# Designing a minibinder for an Actinomycetes NUDIX hydrolase

Target sequence: MADDPSARSRPFVAAGVLFWDEPGRVMLVRPTYKKGWDIPGGYVEATEAPRETCIREIWEELGIDVELGQLLVADWAPSPEEGDKLLFVFDGGSLTAQQLAAIRLQTNEIAEYAFRELSEVTESLIPRLARRVLAAAGARTTGQTVYLEHGRPAGGLMRVQLSSTS

Starting binder: GAEARWILVDYGLKSVLEQIRRKTDEIASGRASPGRRRELERQVDEDFDRAERHFEENPEDDPALLRALRRHYDRVAGR

A model of the two together, with the target as the first chain:
């Protein structure tokens, strides 16, 4: 009769977007409040789907309207500080010159953006995010969404144990 | 590394800072009932504690936005 909701996962859900340039570099943003870089995105709010979160966050952070492509990554990435968390990364495609020229940063939260080579993302991103971005780049090439745990491939369907990676 | 310290990763810090702003704005609007206002203030105190701990344990990050949020909240809450 009584289900105990505390016995079930209630993750925070977040969604981010990768934008690309013609050479295949990825857009990173530098928030004003931390040294490390990030990708545009945020937490999914009540009553919205993860794709809607991305559209809202891109408008808030970059001031542009976008259409999203495929889901690249679903990453089960709990943290000790926040508990269970699931992150989606969507393909934002290549921004046109017109879209780039229209970018207006939310300057109290985003100091700058830059396109970075994939070989360089580990210099700008914390390890779990770098793994997630690199995996997303791979998924974009193959056209197959990948499932990750803490930014790492979880292996095949036969995996029955998860390891902590904080 | 960042994963070895108490840190709000994967938009966690962004969210805490946004929640402080949103809750402060709700308090400032004057529309919250007294009970709702007390709950918002309690939640904002918790949000500040989490954000402050993040910056305390990750000193390379810039606390200027958090400090601005603190000044704004103190004015709004009458503190």
């Amino acid at each position: 009769m009584a289900d105990d909701p505390s016995a079930r996962s209630r993750p925070f859900v977040a969604a981010g977007v990768l934008f690309w340039d013609e050479p295949g570099r990825v857009m990173l943003v530098r928030p004003t409040y931390k040294k490390g870089w990030d990708i545009p995105g945020g937490y999914v709010e009540a009553t919205e789907a993860p794709r809607e979160t991305c559209i809202r966050e891109i408008w808030e952070e970059l001031g542009i309207d976008v259409e999203l492509g495929q889901l690249l990554v679903a990453d089960w990435a709990p943290s000790p500080e926040e508990g269970d968390k699931l992150l989606f990364v969507f393909d934002g495609g290549s921004l046109t010159a017109q879209q780039l020229a229209a970018i207006r940063l939310q300057t109290n939260e985003i100091a700058e953006y830059a396109f970075r080579e994939l070989s360089e993302v580990t210099e700008s991103l914390i390890p779990r995010l770098a793994r997630r971005v690199l995996a997303a780049a791979g998924a974009r090439t193959t056209g197959q969404t990948v499932y990750l745990e803490h930014g790492r491939p979880a292996g095949g369907l036969m995996r029955v144990q998860l390891s902590s990676t904080s | 590394g960042a994963e070895a310290r108490w840190i709000l990763v994967d938009y966690g810090l962004k969210s805490v800072l946004e929640q402080i702003r949103r809750k402060t704005d709700e308090i400032a609007s004057g529309r919250a009932s007294p009970g709702r206002r007390r709950e918002l203030e309690r939640q904002v105190d918790e949000d500040f504690d989490r954000a402050e701990r993040h910056f305390e344990e990750n000193p390379e990050d810039d606390p200027a936005l958090l400090r601005a949020l603190r000044r704004h909240y103190d004015r709004v809450a009458g503190r």

All structures here, and all verdicts on binding, come from computation rather than measurement.

## Leu65 to Tyr

If Leu65 to Tyr were the only difference from the starting binder, would binding stay the same?

Prediction: No, it increases. In the binder's third helix, leucine only grazes the target's Tyr33 and Asn108. Tyrosine rests against the target's Asn108 and Glu109, probably because its longer, flat side chain reaches that loop better. This candidate becomes the incumbent, the best design so far.

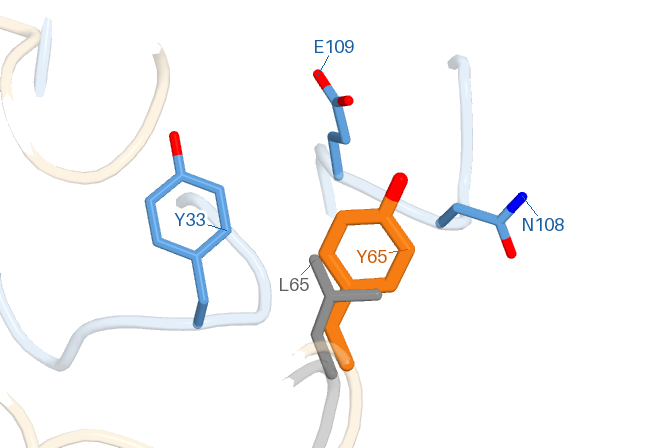
Leu65 to Tyr, with the old side chain in gray, the new in orange and the target's Tyr33, Asn108 and Glu109 in blue. Dashes in these pictures mark polar contacts in a single prediction; only those that persist from model to model count as bonds in the text.

## Lys14 to Gln and Asp61 to Glu

How do these replacements alter recognition of the target?

Prediction: Recognition worsens sharply. Lys14, in the binder's first helix, forms salt bridges with the target's Glu57 and Glu61, which neutral glutamine cannot make. The binder's loop residue Asp61 hydrogen-bonds to the backbone of the target's Lys35. The candidate has no reliable bound structure, and either replacement could be responsible.

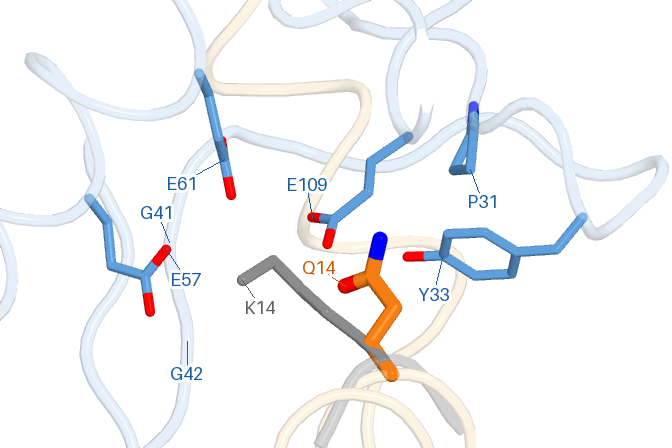
Lys14 to Gln, overlaid on the earlier pose, near the target's Tyr33, Glu57 and Glu61.

## Ile7 to Pro and Leu13 to Pro

What is the expected outcome of these two prolines?

Prediction: Probably much diminished binding. The binder's Ile7 makes a backbone hydrogen bond to the target's Glu81, and its Leu13 leans on the target's Tyr33. Proline lacks an amide hydrogen and constrains the backbone, so it may disturb the opening loop, the first helix or both. No convincing complex emerges.

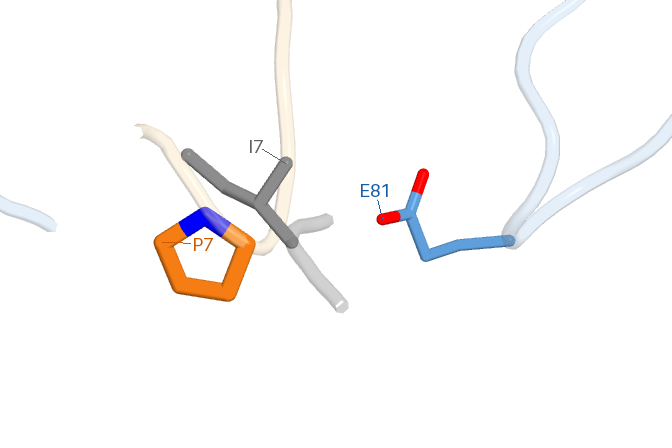
Ile7 to Pro beside the target's Glu81.

## Asp61 to Trp

How does the Asp61 to Trp candidate bind compared with the incumbent?

Prediction: Far more weakly. Aspartate nestles against the target's Lys34 and bonds to the Lys35 backbone, while the tryptophan candidate finds no dependable pose. Since the earlier candidate with glutamate here also fares badly, this spot may need a short polar side chain.

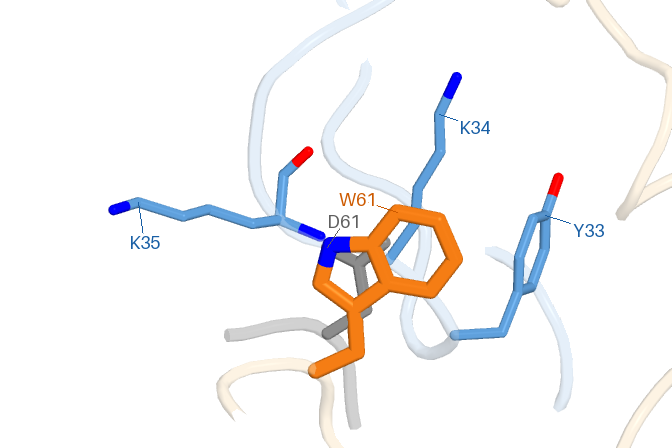
Asp61 to Trp beside the target's Tyr33, Lys34 and Lys35.

## Trp6 to Phe and Val9 to Glu

Is this candidate a poorer binder than the incumbent?

Prediction: No, a better one. Both positions lie in the binder's opening loop. Phenylalanine preserves tryptophan's contact with the target's Glu81. Glu9 keeps valine's backbone bond to the target's Lys85, and adds contact with Ser79, a backbone bond to Glu82 and a salt bridge to Arg128. That charge pairing is a plausible benefit, though neither replacement is isolated. Both carry forward.

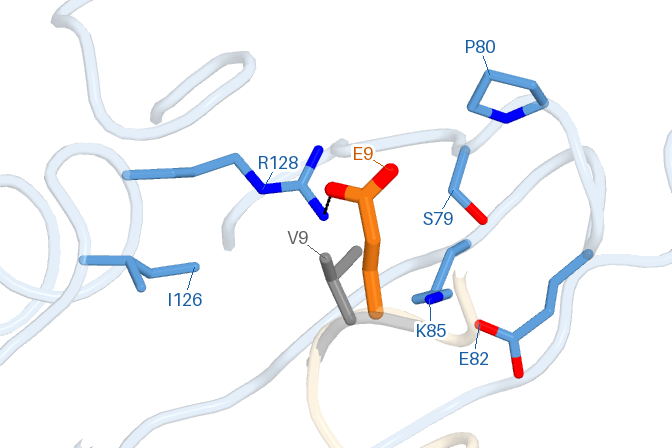
Val9 to Glu among the target's Ser79, Glu82, Lys85 and Arg128.

## Gly12 to Ala and Glu18 to Lys

Might these first-helix replacements make the binder weaker?

Prediction: Not weaker, just about equivalent. Alanine trades glycine's backbone bond to the target's Tyr43 for contact with Glu82. The binder's Glu18 faces a cluster of target glutamates, and lysine turns that repulsion into salt bridges with Glu57 and Glu60, although it sits near the target's positive Arg56. The incumbent stays.

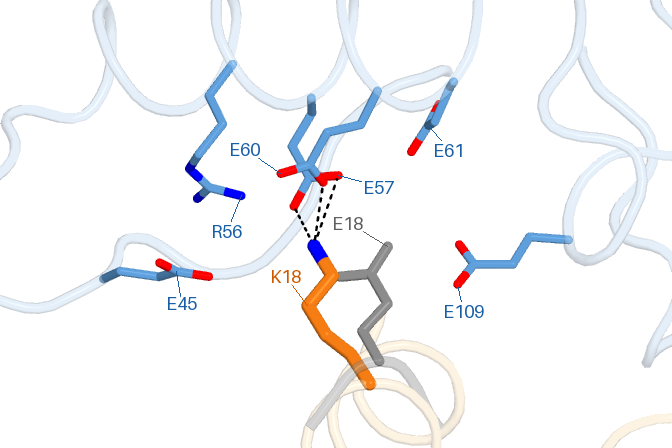
Glu18 to Lys near the target's Arg56, Glu57 and Glu60.

## Tyr11 to Leu and Tyr65 to Ser

With only these two differences, would binding remain the same?

Prediction: No, it falls steeply. Tyr11, in the binder's opening loop, lies against the target's Ala14, Gly41, Gly42 and Tyr43 and hydrogen-bonds to the backbone of Ile39 and Pro40. Leucine offers neither a ring nor a polar tip, and serine probably cannot reach the target loop that Tyr65 touches. With both rings gone, no credible pose remains.

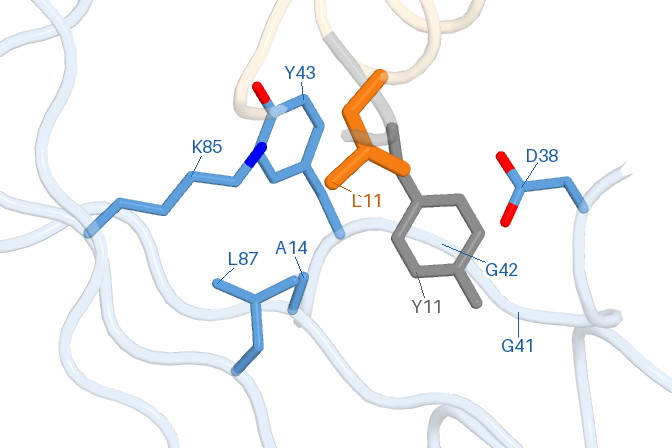
Tyr11 to Leu among the target's Ala14, Gly41, Gly42 and Tyr43.

## Gly12 to Ser

How does this replacement alter recognition?

Prediction: Recognition is essentially unchanged. The backbone bond to the target's Tyr43 gives way to a hydrogen bond with Glu82. As with alanine, a small side chain seems to exchange one contact for another. Gly12 stays.

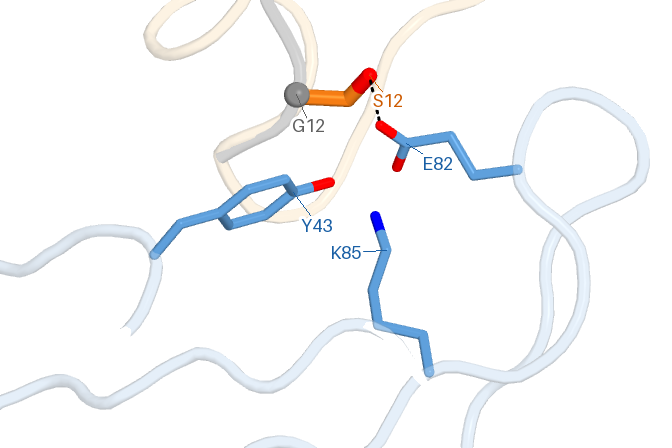
Gly12 to Ser near the target's Tyr43, Glu82 and Lys85.

## Arg5 to Asp and Tyr11 to Trp

What outcome is expected from this pair?

Prediction: Probably diminished binding. Arg5, in the binder's opening loop, has no lasting target contact, and aspartate only brushes the target's Pro80. Trp11 touches more of the target's pocket than tyrosine, including Ala15, Gly16 and Leu87. However, the binder's Glu9 loses its hold on the target's Ser79 and Glu82, and its Gly12 lets go of Tyr43. The incumbent stands.

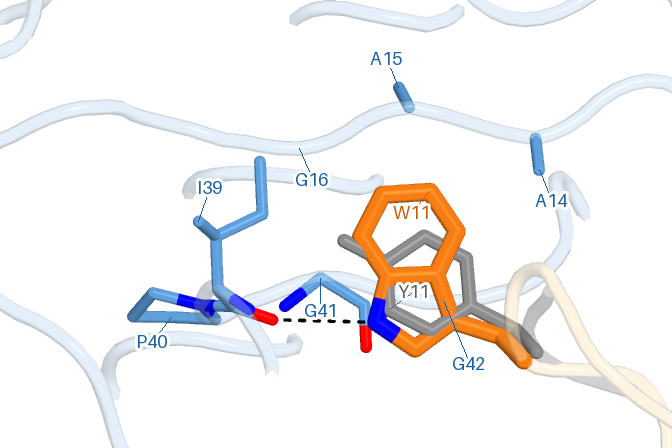
Tyr11 to Trp among the target's Ala14, Ala15, Gly16 and Ile39.

## Glu9 to Ser and Lys14 to Phe

How does this candidate bind relative to the incumbent?

Prediction: Much more weakly. The binder loses the charges that pair Glu9 with the target's Arg128 and Lys14 with the target's Glu57 and Glu61. Its placement becomes uncertain. Both candidates lacking Lys14 do poorly, which suggests that lysine matters, though each carries another replacement.

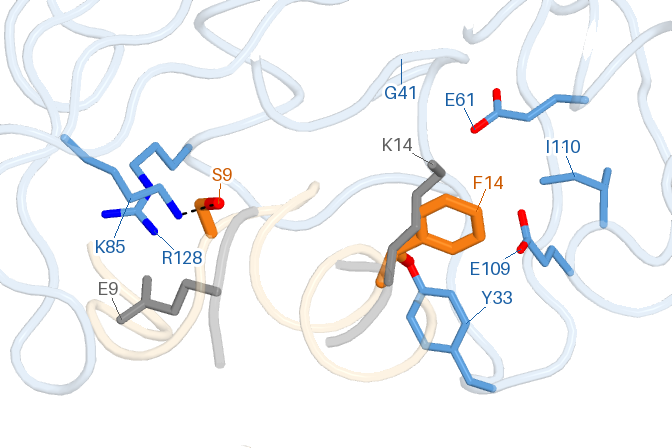
Glu9 to Ser and Lys14 to Phe near the target's Arg128, Glu61 and Tyr33.

## Phe6 to Arg and Tyr65 to Leu

Do these replacements make a poorer binder?

Prediction: Yes, a far poorer one. They remove the rings touching the target's Glu81 and its Asn108 and Glu109, leaving no trustworthy complex. The starting binder docks with Leu65, so suspicion falls on Arg6, but the pair cannot settle it.

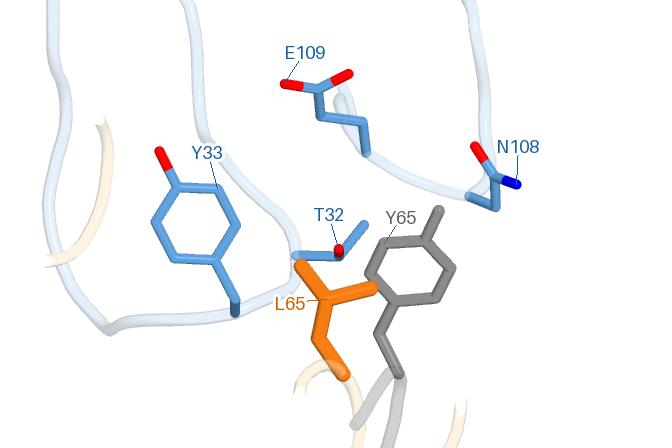
Tyr65 to Leu near the target's Tyr33, Asn108 and Glu109.

## Tyr11 to Trp

Could you tell me whether this replacement alone weakens the binder?

Prediction: It comes out about equivalent. Tryptophan again fills more of the pocket, bonding to the backbone of the target's Ile39 and Gly41, while the binder's Glu9 again loses contacts. These effects may cancel. The earlier decline therefore seems to involve Asp5, alone or together with Trp11. Tyrosine is retained.

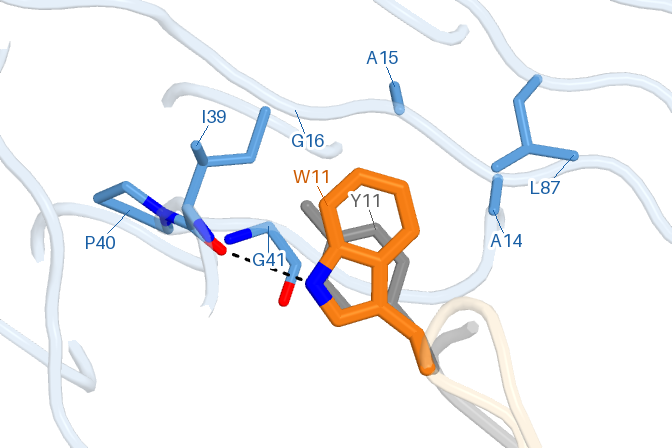
Tyr11 to Trp with the target's Ala14, Ile39, Gly41 and Leu87.

## Phe6 to Glu

If this were the only difference, would binding hold steady?

Prediction: No, it drops greatly. Glutamate abandons the target's Glu81 and only skims its Lys34 and Ile126. Like charges may repel, but the arginine candidate also does badly, so losing the aromatic surface is the explanation that fits both.

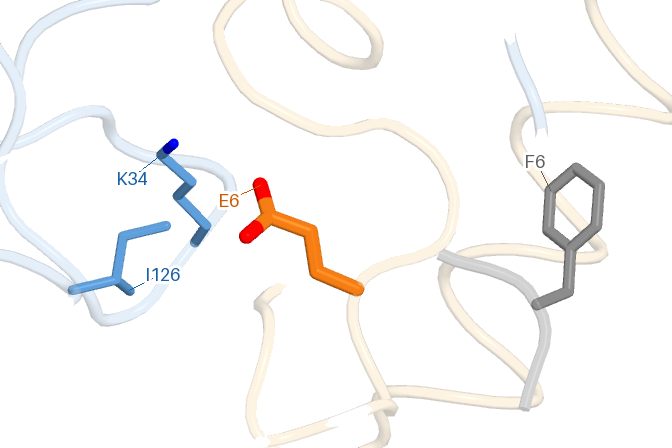
Phe6 to Glu, with the old binder overlaid on the new pose, near the target's Lys34 and Ile126.

## Asp10 to Thr and Leu13 to Ile

How does this pair affect recognition?

Prediction: Recognition worsens greatly. Asp10, in the binder's opening loop, forms salt bridges with the target's Lys85, Arg128 and Arg132, which threonine cannot supply. Isoleucine branches closer to the backbone than leucine and may fit the helix or the target's Tyr33 less well. With no clear pose, the blame cannot be divided.

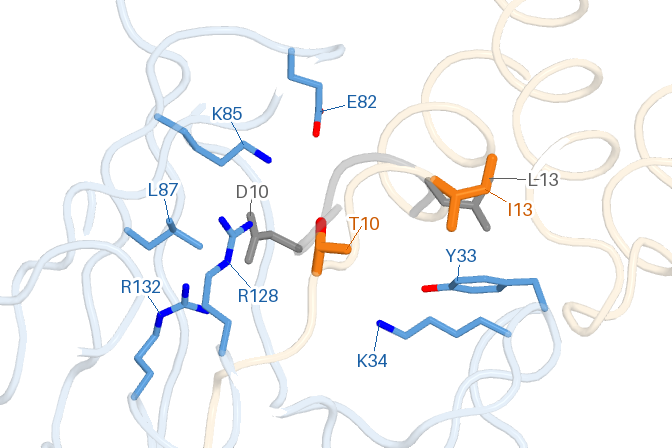
Asp10 to Thr and Leu13 to Ile, overlaid on the earlier pose, near the target's Lys85, Arg128, Arg132 and Tyr33.

## Glu18 to Lys

What is the expected outcome of this replacement alone?

Prediction: Probably unchanged binding. Lysine again bridges to the target's Glu57 and Glu60, but loses glutamate's contact with Glu109 and lies near Arg56. The contacts do not fully explain why better charge matching brings no gain. The incumbent remains.

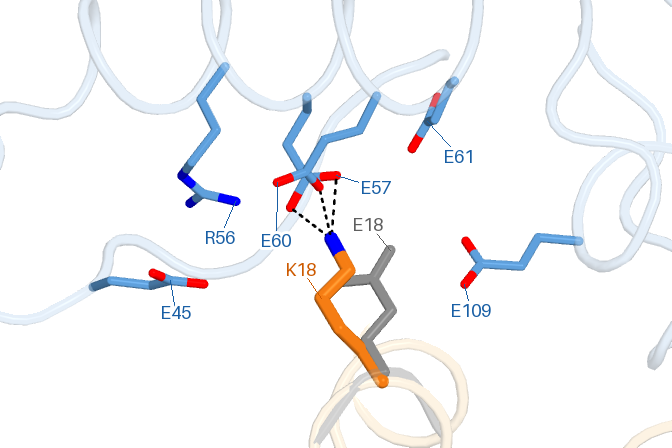
Glu18 to Lys beside the target's Arg56, Glu57, Glu60 and Glu109.

## Glu18 to Arg and Asp62 to Phe

How does this candidate's binding compare with the incumbent's?

Prediction: It is tighter. Arg18 bridges to the target's Glu57, Glu60, Glu61 and Glu109, engaging more of the cluster than lysine does. In the loop before the binder's third helix, Phe62 keeps aspartate's backbone bond to the target's Tyr33 and extends contact to Thr32, Lys34 and Lys35. Either replacement could supply the gain, and both are kept.

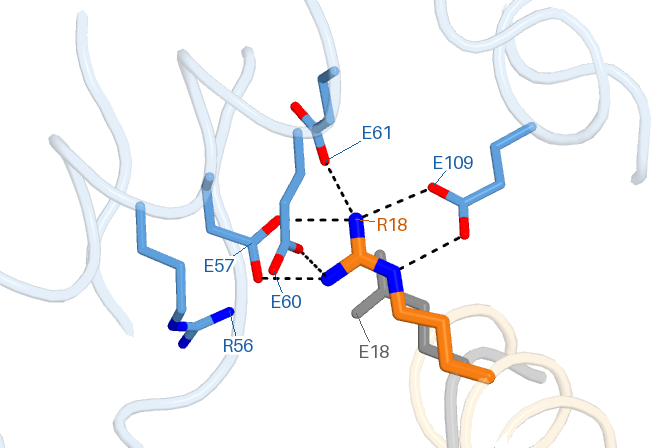
Glu18 to Arg among the target's Arg56, Glu57, Glu60, Glu61 and Glu109.

## What this target wants

The overall best design combines Trp6 to Phe, Val9 to Glu, Glu18 to Arg, Asp62 to Phe and Leu65 to Tyr. It is predicted to bind far better than the starting binder, with a confidently modelled interface.

Final binder: GAEARFILEDYGLKSVLRQIRRKTDEIASGRASPGRRRELERQVDEDFDRAERHFEENPEDFPAYLRALRRHYDRVAGR

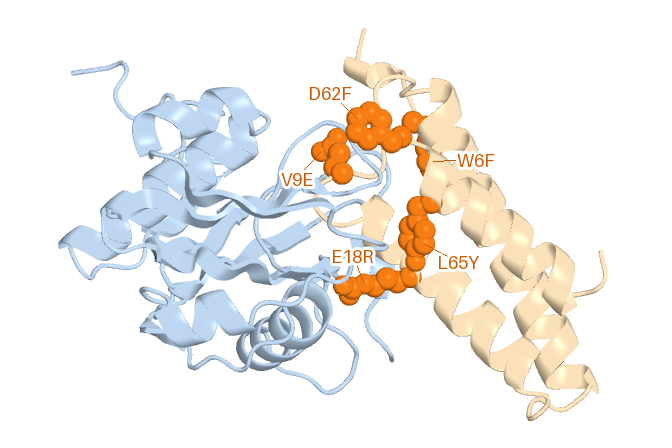
The final complex, with the target pale blue, the binder pale orange and the replaced side chains as orange spheres.

In the binder's opening loop, the predictions favor an aromatic at position 6 against the target's Glu81, and acids at 9 and 10 facing the target's Lys85, Arg128 and Arg132. Position 11 suits tyrosine or tryptophan, each of which fills the pocket and hydrogen-bonds to target backbone.

In the binder's first helix, they favor a small residue at 12, leucine at 13 against the target's Tyr33, and Lys14 and Arg18 facing the target's glutamates, although lysine at 18 gains nothing. Farther along the binder, they favor the short Asp61 and aromatic rings at 62 and 65 against the target's loops.

The clearest things to avoid are glutamate at binder position 6 and tryptophan at 61, each very costly on its own in the predictions. Paired replacements also argue against prolines at 7 and 13, removing the charges at 10 and 14, and giving up the ring at 11.